# Side-chain replacements in a minibinder against a Paenibacillus DUF4367 protein

The site on this DUF4367 domain-containing protein from Paenibacillus poses a problem of mixed chemistry. Its strands and adjoining loops place aromatic and aliphatic side chains beside acidic and basic ones, so a binder has to cover nonpolar surface while accommodating the charges nearby. All structures and effects described here are computational predictions, not measurements.

Target sequence: MLKSIALSLSILTHAVFGFSISDDTKIQELRKNITFKLFTPSYFDTATNYEIKIPAQIEKNMPEVKDVIINYFDSKGEYVFGVTQIKSFSFEPRGEQVIINGVKGWYEPYLGKEPTGARLKWIQSGTYLELDTINLSKDSLLRIAKSMKIIK

Starting binder sequence: MLTFEERAELLERVFQHVERIANGEIPIDDVLEAVREERPDITDNDLAFLRVELSKQVDIYRRYRQ

Computed backbone of the complex, before any changes:
Amino acid sequence: MLKSIALSLSILTHAVFGFSISDDTKIQELRKNITFKLFTPSYFDTATNYEIKIPAQIEKNMPEVKDVIINYFDSKGEYVFGVTQIKSFSFEPRGEQVIINGVKGWYEPYLGKEPTGARLKWIQSGTYLELDTINLSKDSLLRIAKSMKIIK
Amino acid sequence: MLTFEERAELLERVFQHVERIANGEIPIDDVLEAVREERPDITDNDLAFLRVELSKQVDIYRRYRQ
């Protein structure tokens, strides 16, 4: 069951140009089972395609959609950035404080043996938002973060 | 560079280790090194993508673990 869901998500890449994620059929279905606001960027840097992922449930049972991940890829299929969205929670601030749409956010590189890029975390209107990237600059991540709009 | 299908397959394989990584039983980098050994032609960018996604799943597992 989880295997087929993951394979289905990898097949369903969609172009970002000329198409709103708000009109995406998968997003419309997911909204029925989500208790927090979802967001989409309006600035995408070099990304031209996206893929929506729902993380596998580790605790089995009737699934509630608790996390939504949207990954963005360029025209060569290379990963550009990802957006993780979760109902808000308290997290330990780490890294450099920034301001995103009037709220505090936190910018830091990944911690690990190999550089894996950077993260940007903040809470917007009750949703925890995390941007992840391998190659985007801090300024590009901030532009993406500042472009986030609620999906109605 | 990996295709979308190859990335999905590798993600499913590395995601099988999420619980063990989250519980400190194996290091995340050991899982990624096993991928590189099996596929020595994998690019650094593709391997970093796997690491980012696996790290997210580990964080999600830890968040909902009681």
């Amino acid at each position: 069951m989880l295997k087929s869901i993951a394979l289905s998500l990898s097949i369903l890449t969609h172009a970002v140009f000329g198409f709103s994620i708000s009109d995406d059929t998968k997003i419309q279905e997911l909204r029925k089972n989500i208790t927090f606001k979802l967001f989409t960027p309006s600035y995408f840097d070099t990304a031209t395609n996206y893929e929506i992922k729902i993380p596998a449930q580790i605790e089995k049972n009737m699934p509630e959609v608790k996390d939504v991940i949207i990954n963005y890829f360029d025209s060569k299929g290379e990963y550009v950035f990802g957006v993780t969205q979760i109902k808000s929670f308290s997290f330990e601030p780490r890294g450099e404080q920034v301001i995103i749409n009037g709220v505090k956010g936190w910018y830091e590189p990944y911690l690990g043996k190999e550089p894996t890029g950077a993260r940007l975390k903040w809470i917007q209107s009750g949703t925890y938002l995390e941007l992840d990237t391998i190659n985007l600059s801090k300024d590009s991540l901030l532009r993406i973060a500042k472009s986030m709009k609620i999906i109605k | 560079m990996l295709t979308f299908e190859e990335r999905a397959e590798l993600l499913e394989r590395v995601f099988q280790h999420v619980e063990r990584i989250a519980n400190g039983e194996i290091p995340i980098d050991d899982v990624l090194e096993a991928v590189r050994e099996e596929r020595p032609d994998i690019t650094d960018n593709d391997l970093a993508f796997l690491r980012v996604e696996l790290s997210k799943q580990v964080d999600i597992y830890r968040r909902y673990r009681q």

The 66-residue binder meets the target mainly through its third helix, with further contacts from its N-terminus and first helix. Each step alters the template, meaning the best design so far, and is judged against it. Replacements are always in the binder.

## Step 1: K56→D + Y61→E

The pair K56→D + Y61→E is computed to be unfavorable. In the template, K56 lies against target D132 and forms a salt bridge with it, while Y61 only grazes target I58. The variant yields no reliable binding geometry. Placing an acid beside D132 is a plausible cause, although the two replacements are not separated. The template stands.

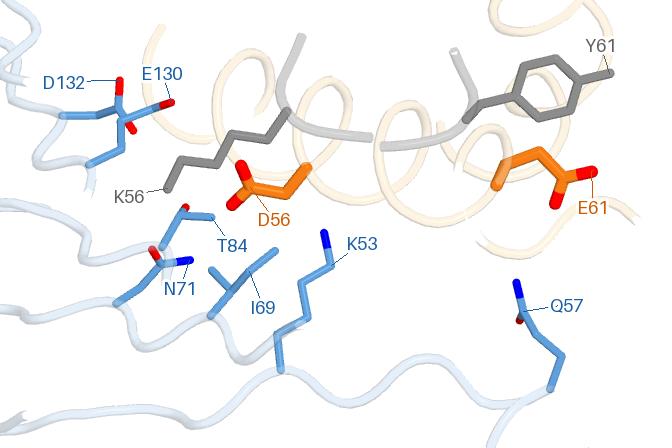
K56→D + Y61→E near target K53, Q57, E130 and D132, with old side chains gray, new ones orange and target residues blue. Only one of the repeated predictions is pictured each time, with dashes for its possible hydrogen bonds; the description keeps to bonds found in a majority of the models.

## Step 2: L11→I

L11→I is computed to be neutral. Leucine and isoleucine at this first-helix position both just brush target K53, so moving the branch point probably has little to disturb. L11 stays.

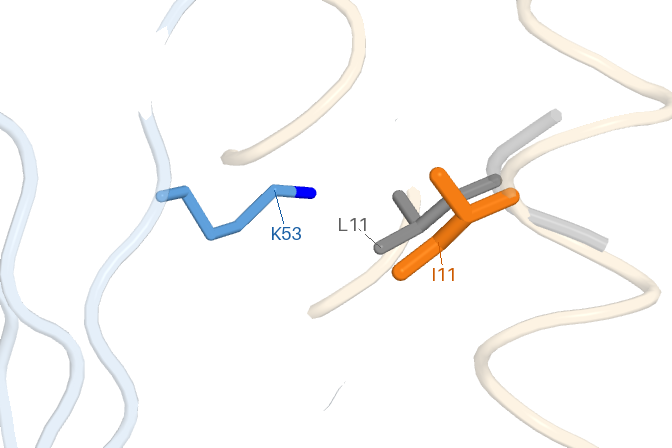
L11→I beside target K53.

## Step 3: F4→A + K56→E

Together, F4→A + K56→E are computed to be unfavorable. Binder F4 packs against target T13 and F73, whereas alanine scarcely reaches target E51. E56 hydrogen-bonds to target T84, but trades the D132 salt bridge for a position close to the like charges of target E130 and D132.

The binder shifts, gaining a salt bridge from R7 to target E51 while its I60 loses target P55 and D67. Charge repulsion is a likely contributor, and neither replacement is kept.

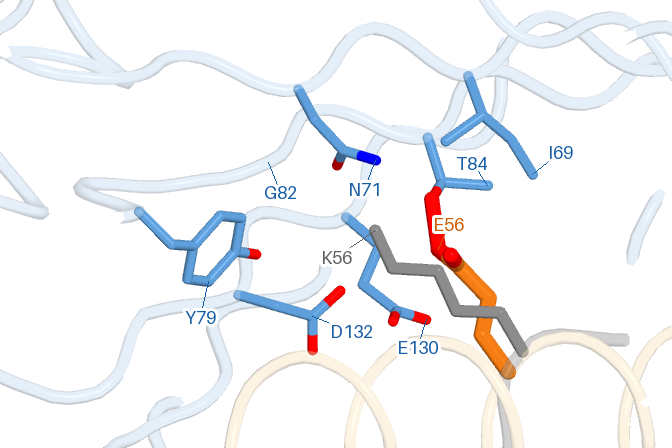
K56→E among target T84, E130 and D132.

## Step 4: L32→M + V52→I

The combination L32→M + V52→I is computed to be favorable. Position 32, in the second helix, has no persistent target contact with either side chain. In the third helix, V52 rests on target Y110 and D132, and I52 on D132. The extra carbon may fill the space better, but the contacts do not explain the gain or assign it to either change. Both enter the template.

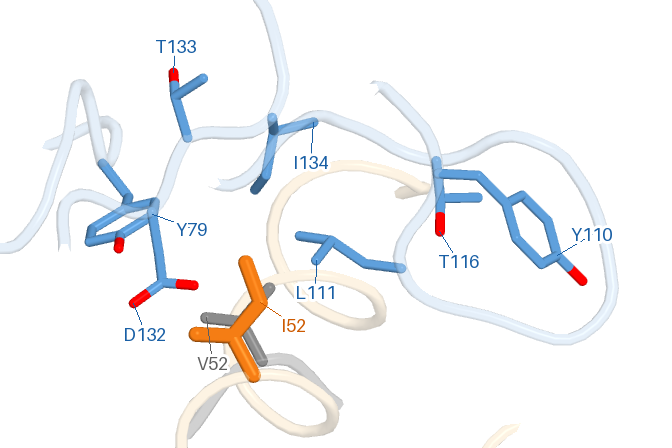
V52→I near target Y110, D132 and I134.

## Step 5: M1→S + R51→M

M1→S + R51→M is computed to make no appreciable difference. Serine exchanges the packing of M1 against target G77 and E78 for a hydrogen bond to E78. M51 lightly touches target L111 and T116, where arginine has no stable partner. Elsewhere, binder D46 approaches the like charge of target E78, and binder Y64 loses target D67. The template is unchanged.

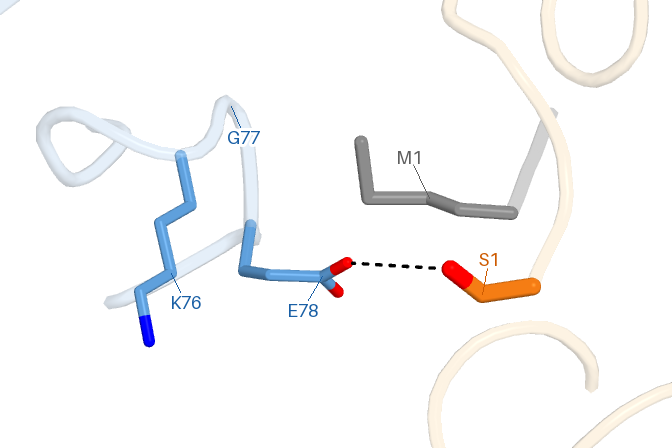
M1→S beside target K76, G77 and E78.

## Step 6: L11→I + R65→K

The effect of L11→I + R65→K is computed to be neutral. Position 11 loses its faint contact with target K53. K65 keeps the positive charge of the unengaged arginine and skims target I58, against which binder Y64 now packs. Both positions appear peripheral, and neither replacement is adopted.

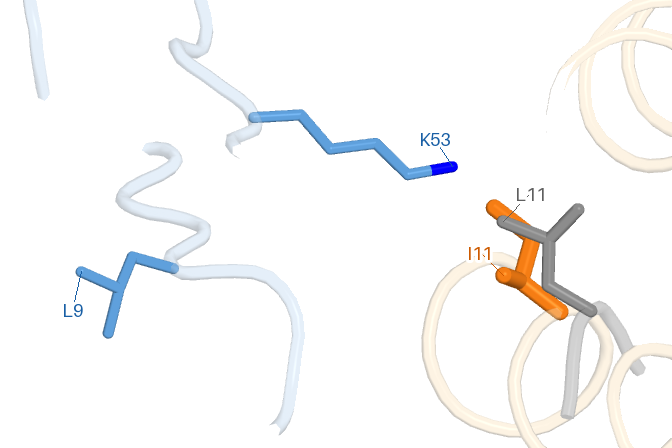
L11→I with target L9 and K53.

## Step 7: E19→L + E53→R

E19→L + E53→R is computed to be unfavorable. Position 19 stays clear of the target in both forms. Binder E53, however, forms a salt bridge with target K53 and a hydrogen bond to target N71, and arginine leaves only glancing contact with I69 and N71. Binder K56 gains a salt bridge to target E130 but stops packing on D132. Reversing the charge opposite a lysine is the likelier cause of the loss, and the pair is dropped.

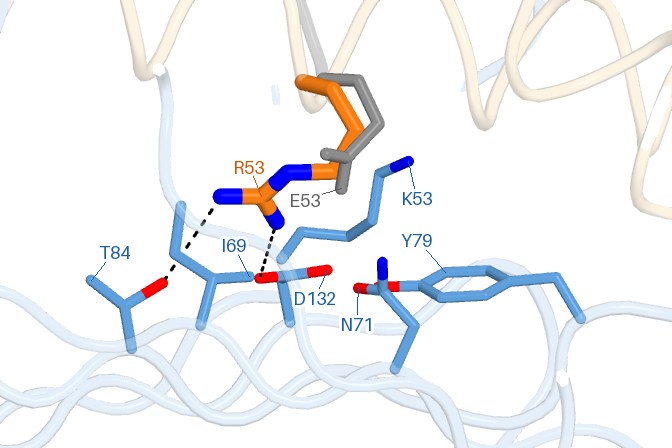
E53→R facing target K53, I69 and N71.

## Step 8: I52→V + R63→P

The double replacement I52→V + R63→P is computed to be strongly unfavorable. Valine still packs against target D132, but proline gives up the salt bridge from R63 to target D67 and barely reaches target F89. The binder moves, with I60 leaving target P55 and Y64 leaving D67.

Proline lacks a backbone amide hydrogen and tends to distort helices, so it probably costs more than the salt bridge alone. The return to valine may also contribute. The template keeps I52 and R63.

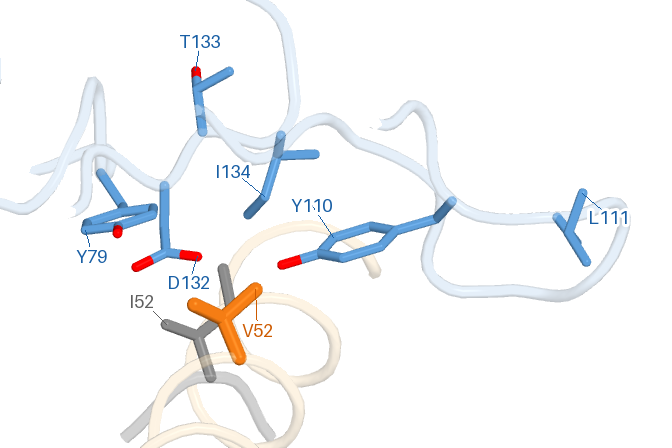
I52→V near target Y110, D132 and I134.

## Step 9: R51→M

On its own, R51→M is computed to be neutral. As in step 5, methionine makes marginal contact with target L111 and T116 where arginine has no lasting contact. So little nonpolar burial apparently adds nothing useful, and R51 remains.

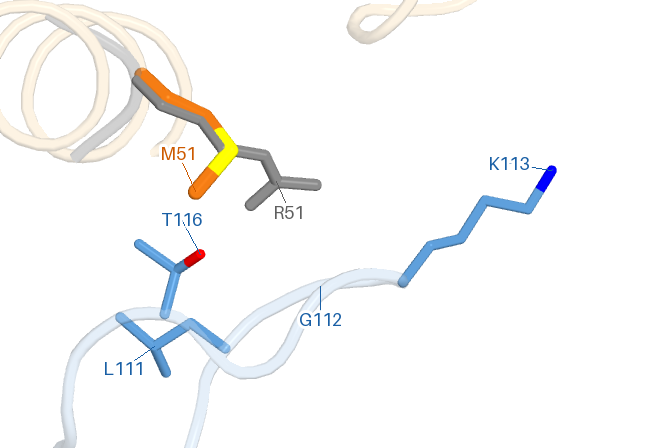
R51→M near target L111 and T116.

## Step 10: R7→G + F49→M

R7→G + F49→M is computed to be unfavorable. Binder R7 lies on target F73 and hydrogen-bonds to the backbone of G77, and glycine loses both interactions. Binder F49 packs against target F73 and Y79, whereas methionine contacts target I11, Y79 and I134.

The binder repositions, its first helix meeting target I5, S8 and L9 while E53 loses its hydrogen bond to target N71. Both replacements uncover F73, and glycine may also weaken the helix. Neither is carried forward.

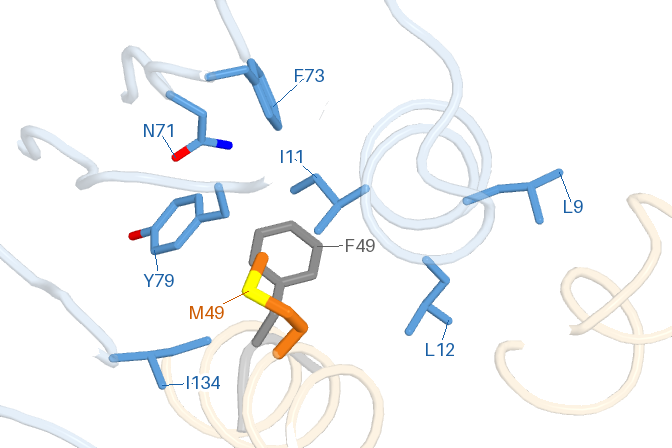
F49→M among target I11, F73, Y79 and I134.

## Step 11: Y64→F + R65→M

For Y64→F + R65→M, the outcome is computed to be neutral. Y64 packs against target K66 and D67 and hydrogen-bonds to D67. Without the hydroxyl, the ring settles on target M62 instead. M65 grazes target L2, where arginine makes no firm contact. The tyrosine hydrogen bond thus seems dispensable in this setting, but the template stays as it is.

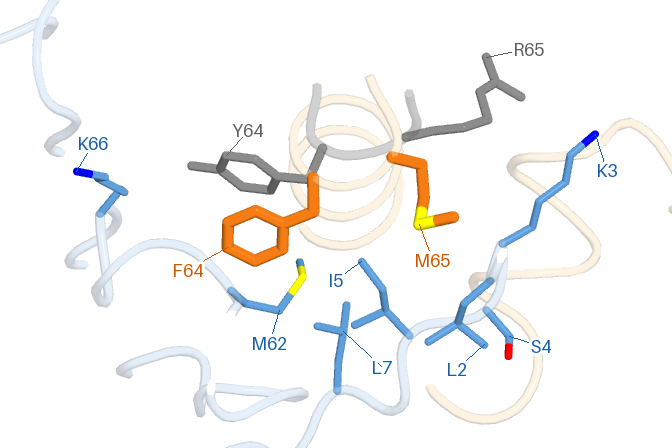
Y64→F + R65→M with target L2, M62 and K66.

## Step 12: F4→I + F49→I

Combining F4→I + F49→I is computed to be unfavorable. I4 loses target T13 and F73 and only brushes L12, while I49 keeps target Y79 but loses F73. The binder shifts, and its I52 and K56 stop packing against target D132, turning toward Y79 and toward I69 and N71, respectively. As in step 10, an aliphatic residue at 49 may be a poor substitute for the ring, though it is not tested alone. Both phenylalanines stay.

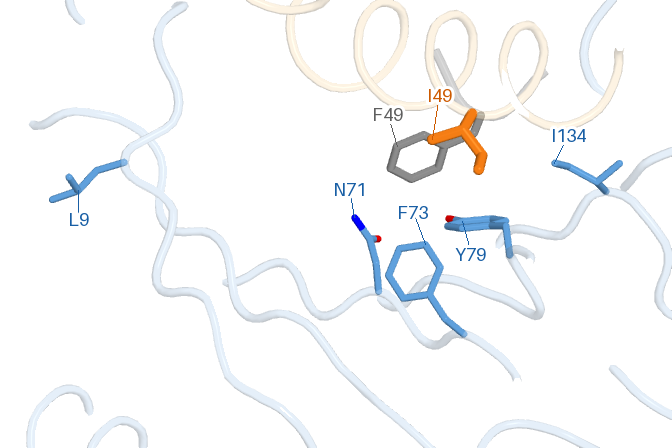
F49→I beside target F73, Y79 and I134.

## Step 13: F15→W + K56→R

F15→W + K56→R is computed to be neutral. W15 just reaches target K53, where phenylalanine has no consistent contact. R56 preserves the salt bridge to target D132, packs against I69, and hydrogen-bonds to N71 and Y79 in place of T84. Set beside the acidic variants, this suggests that positive charge matters more at 56 than the particular hydrogen bonds. The template is retained.

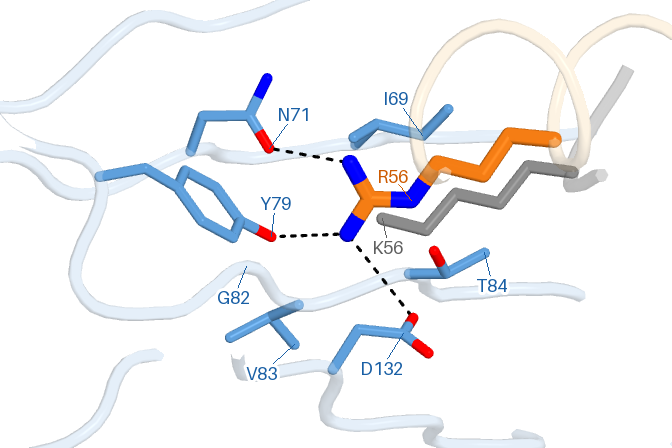
K56→R among target I69, N71, Y79 and D132.

## Step 14: I60→F

The single replacement I60→F is computed to be favorable. Isoleucine packs against target P55, and the larger ring extends that contact to target I58 and D67. Binder K56 also gains packing on target I69, while binder Y64 stops packing on D67. Fuller coverage of this patch may account for the improvement, and F60 joins the template.

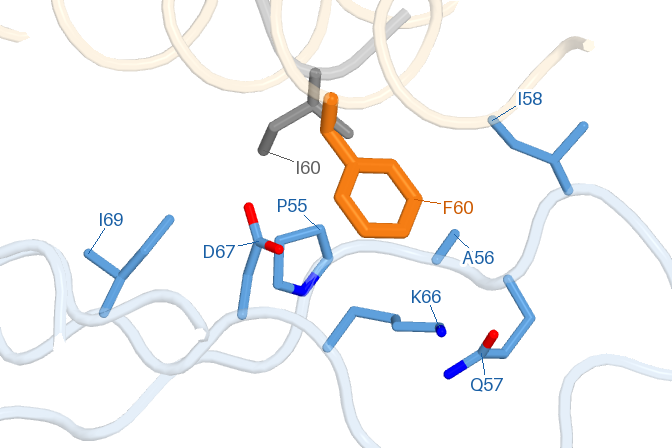
I60→F against target P55, I58 and D67.

## Step 15: Q57→E + F60→A

Q57→E + F60→A is computed to be favorable. Binder E57 keeps the glutamine's packing on target P55 and adds a hydrogen bond to the backbone of target A56. A60 retains P55 but releases target I58 and D67, which binder Y64 now covers, while binder Y61 loses I58.

A large residue at 60 is therefore not required. The patch may be served by a ring from either 60 or 64, with alanine making room for the latter. The gain cannot be divided between the replacements, and both pass into the template.

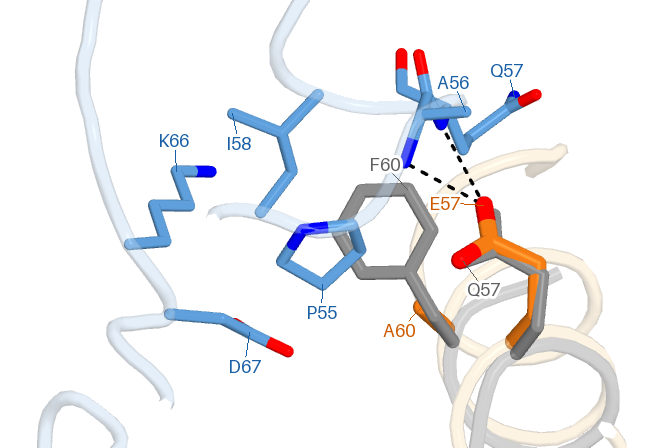
Q57→E + F60→A beside target P55, A56, I58 and D67.

## Step 16: F4→A

Alone, F4→A is computed to be neutral. In this template F4 only skims target F73, and alanine only skims target E51. Binder R7 swaps its hydrogen bond to the target G77 backbone for a salt bridge with E51, and M1 gains packing on G77. This tolerance points toward K56→E as the problem in step 3, although the template has changed since then. F4 is kept.

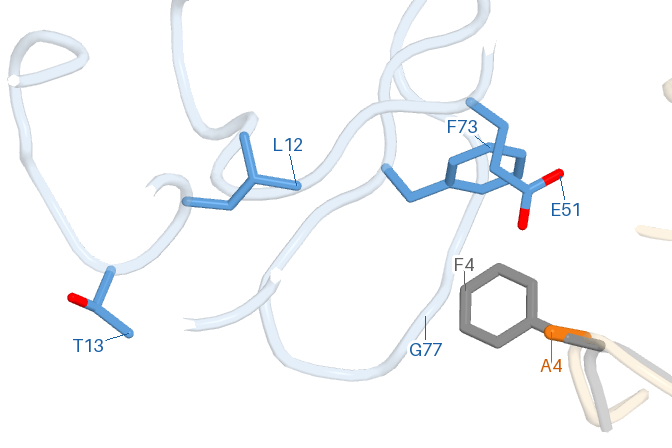
F4→A near target E51, F73 and G77.

## The final design

The best design is that of step 15, which differs from the start by L32→M, V52→I, Q57→E and I60→A. It is computed to be far more favorable than the starting binder, and its interface is predicted with confidence.

Final binder sequence: MLTFEERAELLERVFQHVERIANGEIPIDDVMEAVREERPDITDNDLAFLRIELSKEVDAYRRYRQ

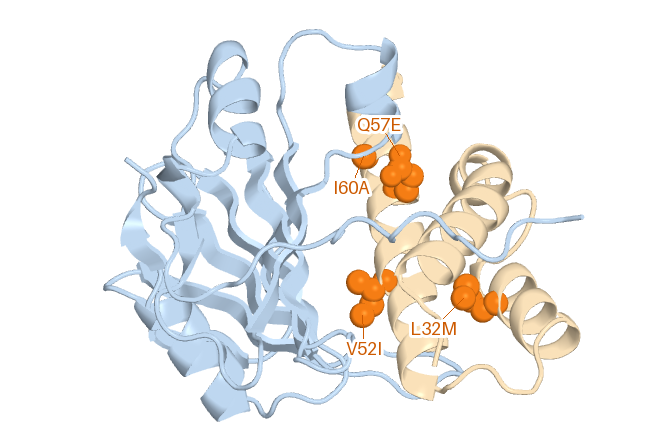
The whole final complex, with the target pale blue, the binder pale orange and side chains that differ from the start as orange spheres.

## What the target favors

The predictions favor an intact third helix whose charges complement the target: lysine or arginine at binder position 56 for target D132, glutamate at 53 for target K53 and N71, and arginine at 63 for target D67. They also favor binder F49 on target F73 and Y79, supported by R7 from the first helix, and I52, which arrives together with M32, against target Y110, D132 and I134. Most of these preferences are inferred from paired replacements.

Near target P55 and I58, the preferred arrangement is binder E57 reaching the target backbone, a small A60 and an aromatic residue at 64. With Q57 in place, phenylalanine at 60 is preferred to isoleucine. Binder positions 1, 11, 15, 51 and 65 tolerate the changes tried, as does position 4 in the final design.

The modelled outcomes argue against an acid at 56, a base at 53, proline within the third helix, and paired changes that strip the binder's packing from target F73.